# A Polar, Small-Residue Surface on a Cupin Domain: A Study in Antibody Recognition

Some protein surfaces offer a binder little to hold. This one mixes charges (E38, E61, K93) with a polar amide (N98), small residues (G97, A99) and only scattered hydrophobic patches (V14, P16, V95). An antibody here must bury apolar surface where it can, and satisfy polar groups elsewhere.

The target is a cupin type-2 domain-containing protein from Pseudomonadota; cupins are small β-barrel folds. Every structure and every outcome below is computed, by predicting the complex and scoring its interface, and none has been measured.

Target sequence: MALKVHNLLDSINVTPGSVPKINLLMTDDLASDVYYFEANSVLDWHRHPNGDQVFYFMQGEGTFYLQEEGGAEESVAVKAGSVVLAPKGTWHKVVAGNATMVAAQATKAGAGMEQRG

Starting design, an antibody Fv of VH and VL: VH: EVQLQESGPSLVKPSQTLSLTCSVTGDSVTKLFWSWIRKFPGNKLEYMGYIDPDGQTYYHPSLKSRISITRDTSKNQYYLQLNSVTTEDTATYYCASDSYGVWGAGTTVTVSS VL: DIVLTQSPATLSVTPGDSVSLSCRASQSVSKSLHWYQQKSHESPRLLIKYTSTLLSGIPSRFSGSGSGTDFTLSINSVETEDFGMYFCQQIHTNPVTFGGGTKLEIK

Folding the sequences together gives this model.
Amino acid sequence: MALKVHNLLDSINVTPGSVPKINLLMTDDLASDVYYFEANSVLDWHRHPNGDQVFYFMQGEGTFYLQEEGGAEESVAVKAGSVVLAPKGTWHKVVAGNATMVAAQATKAGAGMEQRG
Amino acid sequence: EVQLQESGPSLVKPSQTLSLTCSVTGDSVTKLFWSWIRKFPGNKLEYMGYIDPDGQTYYHPSLKSRISITRDTSKNQYYLQLNSVTTEDTATYYCASDSYGVWGAGTTVTVSS
Amino acid sequence: DIVLTQSPATLSVTPGDSVSLSCRASQSVSKSLHWYQQKSHESPRLLIKYTSTLLSGIPSRFSGSGSGTDFTLSINSVETEDFGMYFCQQIHTNPVTFGGGTKLEIK
């Protein structure tokens, strides 16, 4: 496997009207992606049934929401340097504030994805 | 078509609270992001803050101790409250939808004794 | 705070001329820069998001370019309805800030 490096902040690639997920690395065990959030955008409620996911916030500010099935909604403010776990099977939503936000994630390979609603 | 209309007093005395209303038509104040922006004499614009779909707010750091943005979903309105005003707060105040890029017509507020 | 410097402060042209308006940031904002137009007696409206993306309904004679610290709004063949104020805004980092504006006026 060749050694690879990505710099997520050298070229911030916002696509207005969407929150594009860009896959950076993929192995049999792990996927790593970046999201470039346009200001005021939302990565709406979803979950990963078969694996944990970790978010690393690289730039900007926002709010991370988490909800267990049948449980109360929780939220936390996030900013550059924030790290948040989305445990497998839990619902999460990510909301960008009024500036561009960059979030990287690492996810167990094969975790799957289910949209809510 | 989303439309925004500001309303409130045109004159406020120093040390009082400035209160403005934005009436929204064409979409719900519970969707997207709704902001307040002001334009000082001399054309300087300042982004004051917003309220998001979940009711969370962001405020400009210089205003954080004095500003409040709230909403009333039954009236489809959102509000600006700015406490302890001085003559430096004299400006034209706009409500705006960041997502649509649409602003209200603006309301000029003078702070004077 | 990121300062945006717009130049020139006033630009006087004849309809049909092509023009470029400059916005320079005090530090890199990547491509996170918007352009607004405010015509006389009207509210501001957003023309361009993220350097170069025209909003729906904006005439194709408007275009934007740039990255980092230097940005340009171009108008190919100015029409009489284009006269007014133009503002840039950075949304790279809070507090988000605006430039001082360029007035586009008839010669």

Residues are numbered sequentially along each chain. In the starting model, VH covers N40, V95 and N98 and reaches Y65 and K93, while VL covers P16, E38 and T100 and reaches E61.

## The VH face over N98 and V95

The first step combines VH Y50→I/Y58→N with VL S32→N, and the binder is predicted to be looser than the best design so far, here the starting one. VH Y50 had packed on target G97 and N98 and hydrogen-bonded to the N98 backbone; I50 keeps only packing on N98. N58 exchanges packing on N98 for a hydrogen bond to E61, and VL N32 still bonds to T100. The likely cost is polar contact at position 50, since isoleucine's side chain cannot hydrogen-bond. The starting design stays.

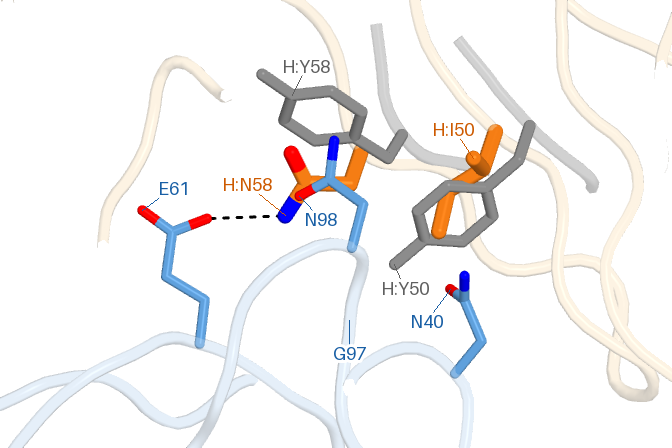
VH Y50→I/Y58→N near target N40, E61, G97 and N98, with old side chains gray, new ones orange and target residues blue. Dashes in these pictures mark polar contacts in a single prediction; the description keeps to bonds found in a majority of the models.

Against that same design, VH F33→K/Y50→L with VL S32→G is predicted to leave a much poorer binder. F33 had packed on N40 and V95, Y50 on G97 and N98, and VL S32 had bonded to T100. The model no longer places the new complex with confidence, so no replacement contacts can be read. Lysine's charge probably suits the apolar side chain of V95 badly. The starting design is kept.

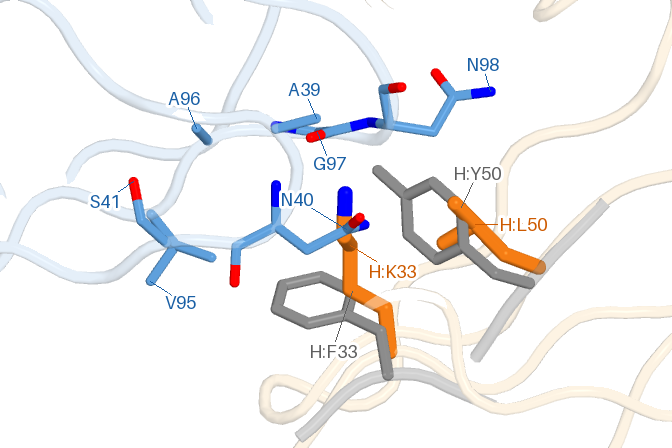
VH F33→K/Y50→L, laid onto the earlier pose, near target N40, V95, G97 and N98.

Next come VH F33→N and VL V96→E, predicted to make a far worse binder of the target than the best design so far. F33's packing on N40 and V95 and V96's packing on N98 are both at stake, and again the predicted pose is too uncertain to show what follows. Two apolar side chains become polar or charged, a plausible loss of buried surface, though the pair cannot be separated. Nothing is carried forward.

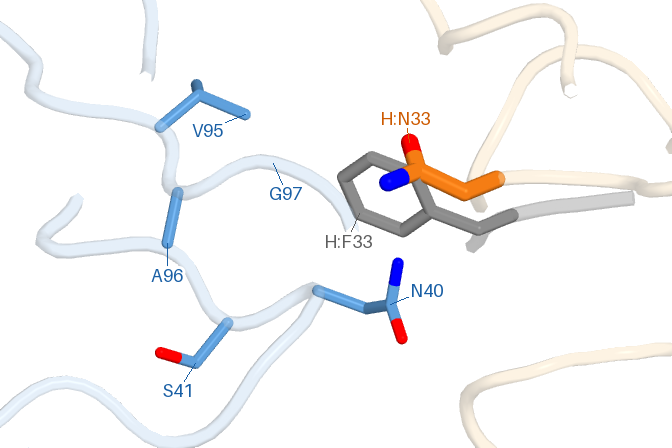
VH F33→N, laid onto the earlier pose, near target N40, V95 and G97.

Carrying VH Y50→N/D52→P and VL I91→P, the binder is predicted to bind far worse than the best design so far. VL I91 had met T100 through its backbone, in hydrogen bonds that owe nothing to its side chain, while VH D52 made only slight contact with Y65 and V95. The modelled complex is unreliable. Proline lacks a backbone N–H, which may disturb the pairing at position 91. The start remains the reference.

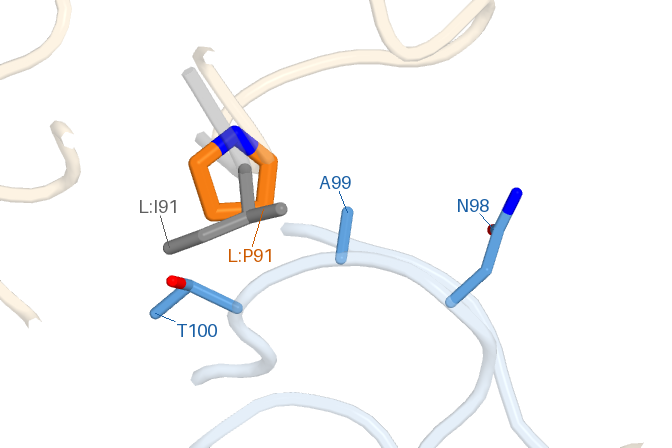
VL I91→P near target N98, A99 and T100.

## The CDR-H2 edge and the VL loops

For binding to the target, VH D52→E/Y58→G is predicted to be inconsequential. E52 gains a hydrogen bond to target Y65, but neighboring D54 loses its own, and G58 gives up the packing of Y58 on N98. The gain and losses may roughly cancel. The result suggests that Y58 is not indispensable in this setting, and the starting design stays in place.

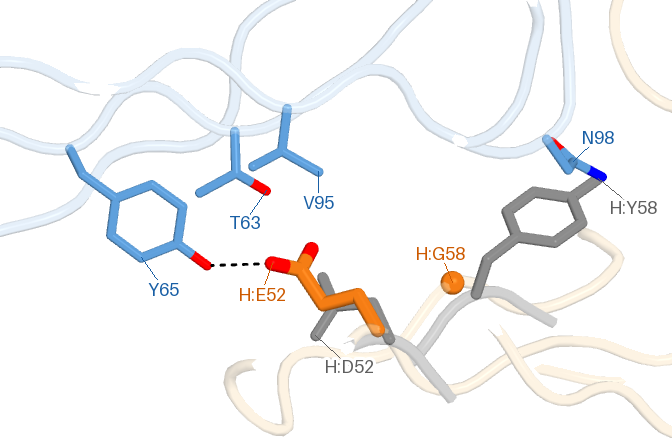
VH D52→E/Y58→G near target T63, Y65, V95 and N98.

With VH Y50→N/D52→M and VL V96→Y, predicted affinity falls sharply relative to the best design so far. Y50 and V96 had both packed on N98, from opposite chains. The new arrangement cannot be modelled with confidence, so the contacts leave open which change matters. Asparagine does offer less surface than tyrosine for covering G97 and N98. The design is not adopted.

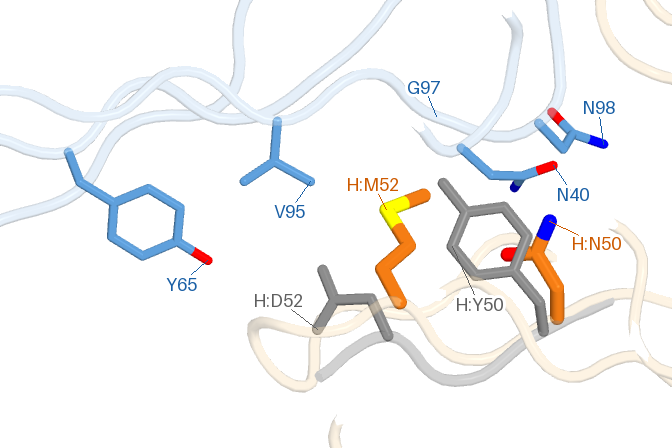
VH Y50→N/D52→M, laid onto the earlier pose, near target Y65, V95, G97 and N98.

VH F33→Y with VL Y50→M gives a binder predicted to be much looser than the best design so far. VL Y50 is a hub: it packs on V14, P16 and E38 and hydrogen-bonds to T100 and the backbone of A39. Methionine can pack but has no hydroxyl to replace those bonds, a likely part of the loss. The pose is again uncertain, and F33→Y may contribute. The start is retained.

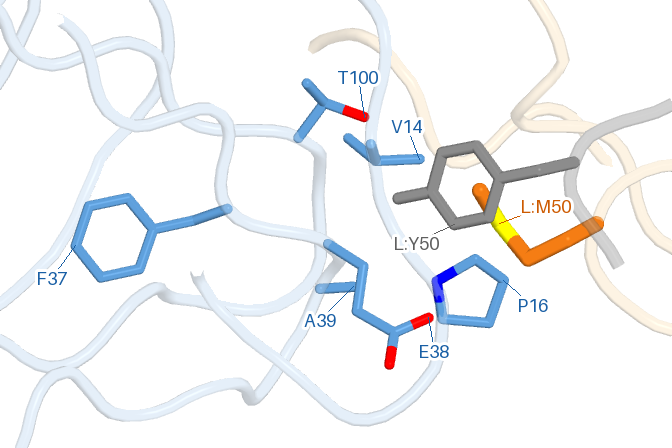
VL Y50→M near target V14, P16, E38, A39 and T100.

Against the best design so far, VL T53→V/I91→P/V96→I is predicted to leave a far poorer binder. T53 had packed on P16, I91 had bonded to T100 through its backbone, and V96 had packed on N98. No trustworthy pose emerges. The valine and isoleucine are mild changes, so proline's missing N–H is the likelier problem, though this step does not isolate it. The start still stands.

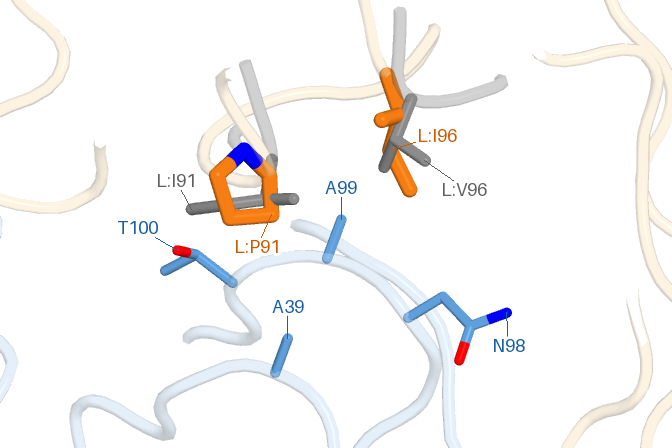
VL I91→P/V96→I near target A39, N98, A99 and T100.

VH Y50→S/D54→S is predicted to be a better binder of the target than the best design so far, and it becomes the new one. S50 keeps a hydrogen bond to N98 but loses the packing on G97. S54 gives up D54's salt bridge with K93 for a hydrogen bond, and still packs on Y65. Y47 now bonds to N98, and Y58 reaches G62 and T63. VL V96 and N94, however, lose contact with N98. The contacts do not clearly explain the gain, and neither serine can claim it alone.

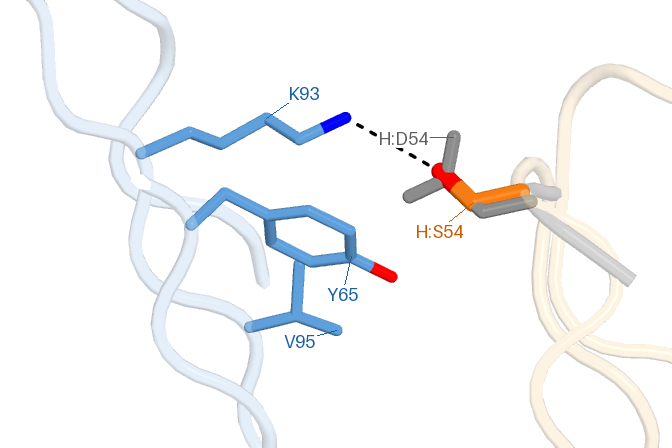
VH D54→S near target Y65, K93 and V95.

## CDR-L3 and the strand beside it

From here each comparison is with the design carrying VH S50 and S54. Carrying VL I91→V/N94→R, the binder is predicted to bind worse than this best design so far. V91 keeps the backbone bonds to T100 and adds packing on A39, while R94 forms a salt bridge with E61, as opposite charges should. Yet VH Y47 and S50 both lose their hydrogen bonds to N98, which may outweigh the gains. The pair is set aside.

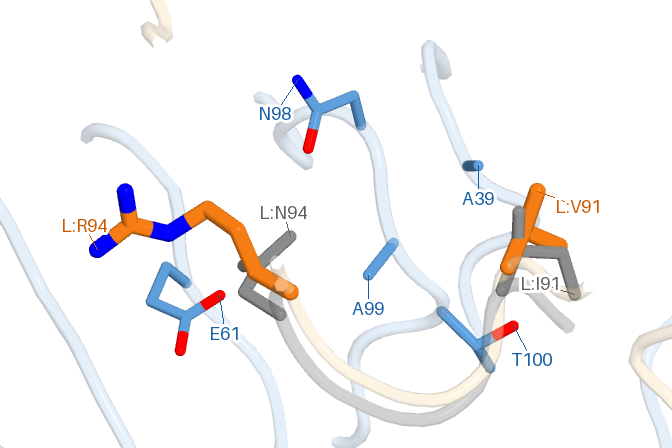
VL I91→V/N94→R near target A39, E61, N98 and T100.

For binding to the target, VH S50→G/D52→F/D98→N is predicted to be harmful. G50 has no side chain to bond with N98. F52 packs on E61, G62 and G97, but the whole pose shifts: F33 leaves N40 and V95 for N98, and S54 loses K93. The new aromatic contact seems to come at the expense of established ones. The best design is unchanged.

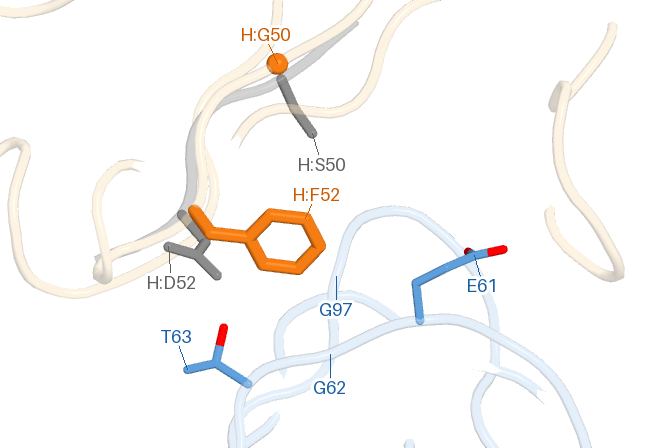
VH S50→G/D52→F near target E61, G62, T63 and G97, with the old binder laid onto the new pose.

VH D52→F with VL K49→M/I91→Q sharply lowers predicted affinity relative to the best design so far. F52 again packs on E61 and G97, and again the pose moves, taking F33 off V95. Q91 bonds to the N98 backbone, but M49 loses steady contact where K49 had packed on P16 and paired with E38. Methionine has no charge to answer E38, one probable cost among several. The step is not carried forward.

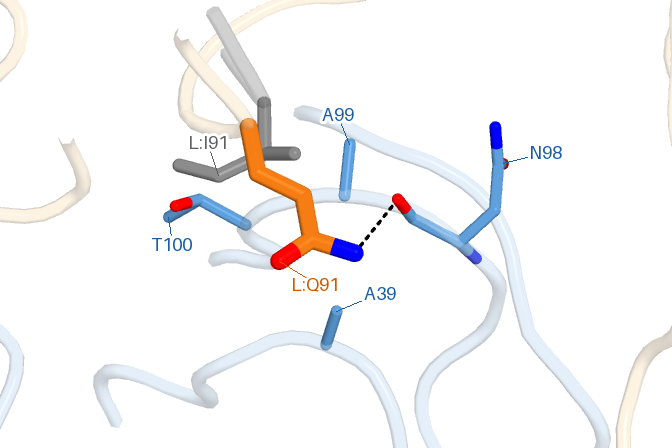
VL I91→Q near target A39, N98, A99 and T100.

## F33 and its CDR-H2 neighbors

With VH F33→L and VL S32→N, the binder is predicted to be far looser than the best design so far. L33 still packs on N40 and now on G97 and N98, but no longer on V95. N32 packs on T100 without S32's hydrogen bond, and VH S50 and S54 lose theirs to N98 and K93. Leucine is apolar but not aromatic, so it may fill this place less well. The best design is kept.

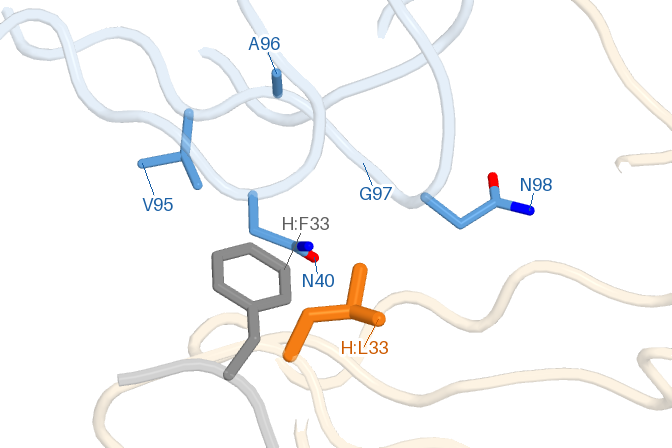
VH F33→L near target N40, V95, G97 and N98.

Against the best design so far, VH F33→L/Y58→H is predicted to leave a much poorer binder. L33 packs only on G97. H58 makes just slight contact with E61, where Y58 had packed on G62 and G97 and bonded to T63. Both positions lose contact, so the blame stays shared. Neither substitution is retained.

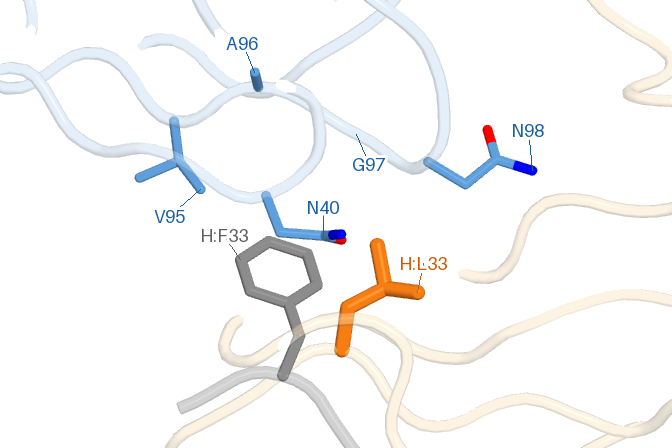
VH F33→L, from the step that also carries Y58→H, near target N40, V95, G97 and N98.

VH S54→P with VL T53→V/T93→I is predicted to be a far worse binder of the target than the best design so far. P54 still packs on Y65 but loses the hydrogen bond to K93, which proline's side chain cannot make. V53 keeps its packing on P16, and I93, like T93, hardly meets the target. These modest contact changes do not fully account for so large a drop. The best design stands.

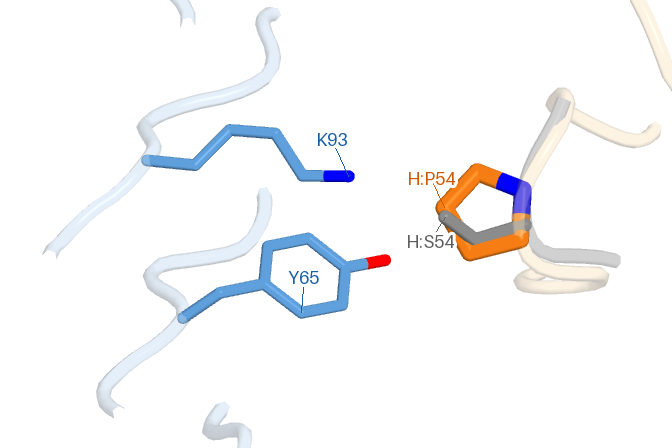
VH S54→P near target Y65 and K93.

Carrying VH F33→T/Y58→Q, the binder is predicted to bind worse than the best design so far. T33 hydrogen-bonds to N40 and packs on it, but leaves V95, and Q58 makes only marginal contacts. S50 and S54 also lose their bonds to N98 and K93. Threonine's smaller side chain probably covers less of the apolar patch. The reference design does not change.

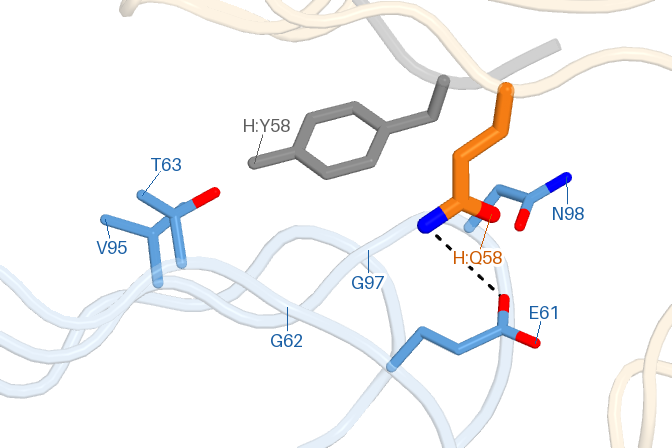
VH Y58→Q near target E61, T63, G97 and N98.

## The E61 and N98 edge

For binding to the target, VH Q56→L with VL N94→K is predicted to be severely harmful. Q56 had only grazed T63 and Y65, while N94 had bonded to E61 and packed on it. Lysine's positive charge should in principle suit E61, so charge does not explain the result, and the unreliable pose offers no further clue. The best design remains.

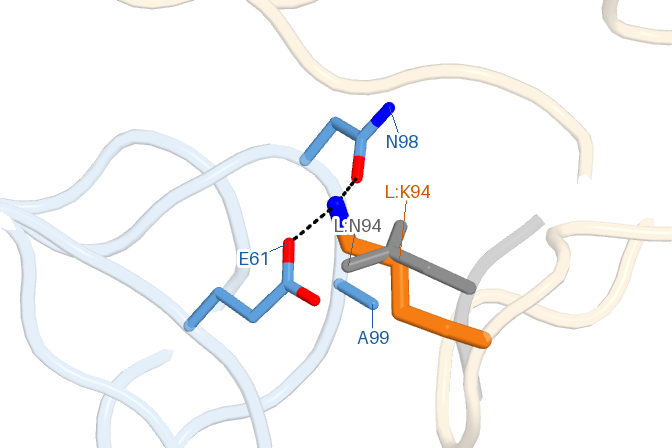
VL N94→K near target E61, N98 and A99.

With VH S50→Y and VL I91→V/N94→R, predicted affinity increases relative to the best design so far, and this design takes its place. Y50 packs on G97 and N98 again, and Y58 and VL V96 return to N98. R94 forms a salt bridge with E61 and now also bonds to N98. The same VL pair scored worse beside S50, so tyrosine makes the difference in this company, probably through its larger aromatic surface.

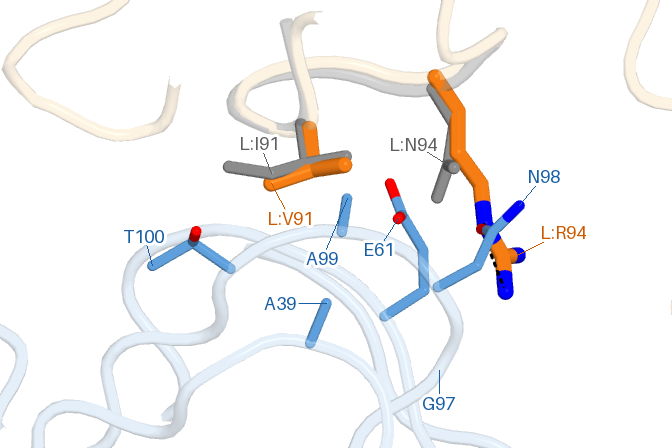
VL I91→V/N94→R near target A39, E61, N98 and T100.

This last design is the overall best, and is predicted to be far better than the start. It differs by VH D54→S and VL I91→V/N94→R; VH position 50 is tyrosine once more.

Final design: VH: EVQLQESGPSLVKPSQTLSLTCSVTGDSVTKLFWSWIRKFPGNKLEYMGYIDPSGQTYYHPSLKSRISITRDTSKNQYYLQLNSVTTEDTATYYCASDSYGVWGAGTTVTVSS VL: DIVLTQSPATLSVTPGDSVSLSCRASQSVSKSLHWYQQKSHESPRLLIKYTSTLLSGIPSRFSGSGSGTDFTLSINSVETEDFGMYFCQQVHTRPVTFGGGTKLEIK

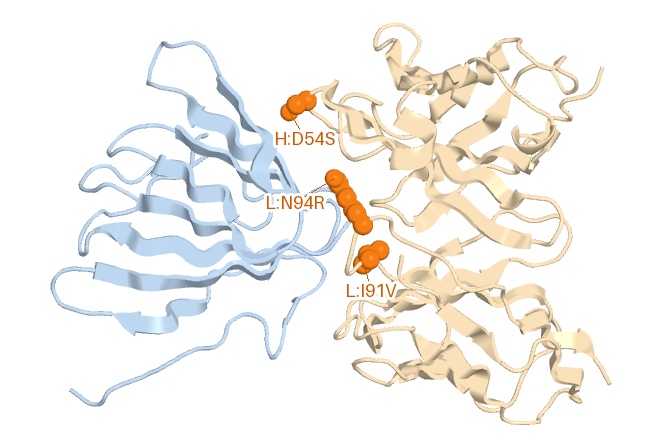
The whole final complex, with the target pale blue, the binder pale orange and the side chains that differ from the start as orange spheres.

## What this target wants from a binder

The predictions favor an aromatic, apolar side chain at VH 33, against N40 and V95: lysine, asparagine, tyrosine, leucine and threonine all appear in poorer designs, though never alone. At VH 50 they favor tyrosine over G97 and N98 when VL carries V91 and R94. Serine served in an earlier setting, so the preference depends on its partners. VH 54 does well as serine beside Y65, and proline there is best avoided. VH 58 is more tolerant, since glycine came through without a predicted loss in one pairing.

On VL, the models support keeping Y50, which both packs and hydrogen-bonds, and K49, whose charge answers E38. Position 91 needs a backbone free to pair with T100; valine suits it in the final design, while proline is a poor prospect. Position 94 favors arginine facing E61, but only with the right VH partner, and lysine is no proven substitute. A small apolar residue, valine, remains at 96 against N98.

The broader lesson is that contacts here are coupled. A new salt bridge or aromatic contact is expected to help only if the hold on N98, V95 and T100 survives it.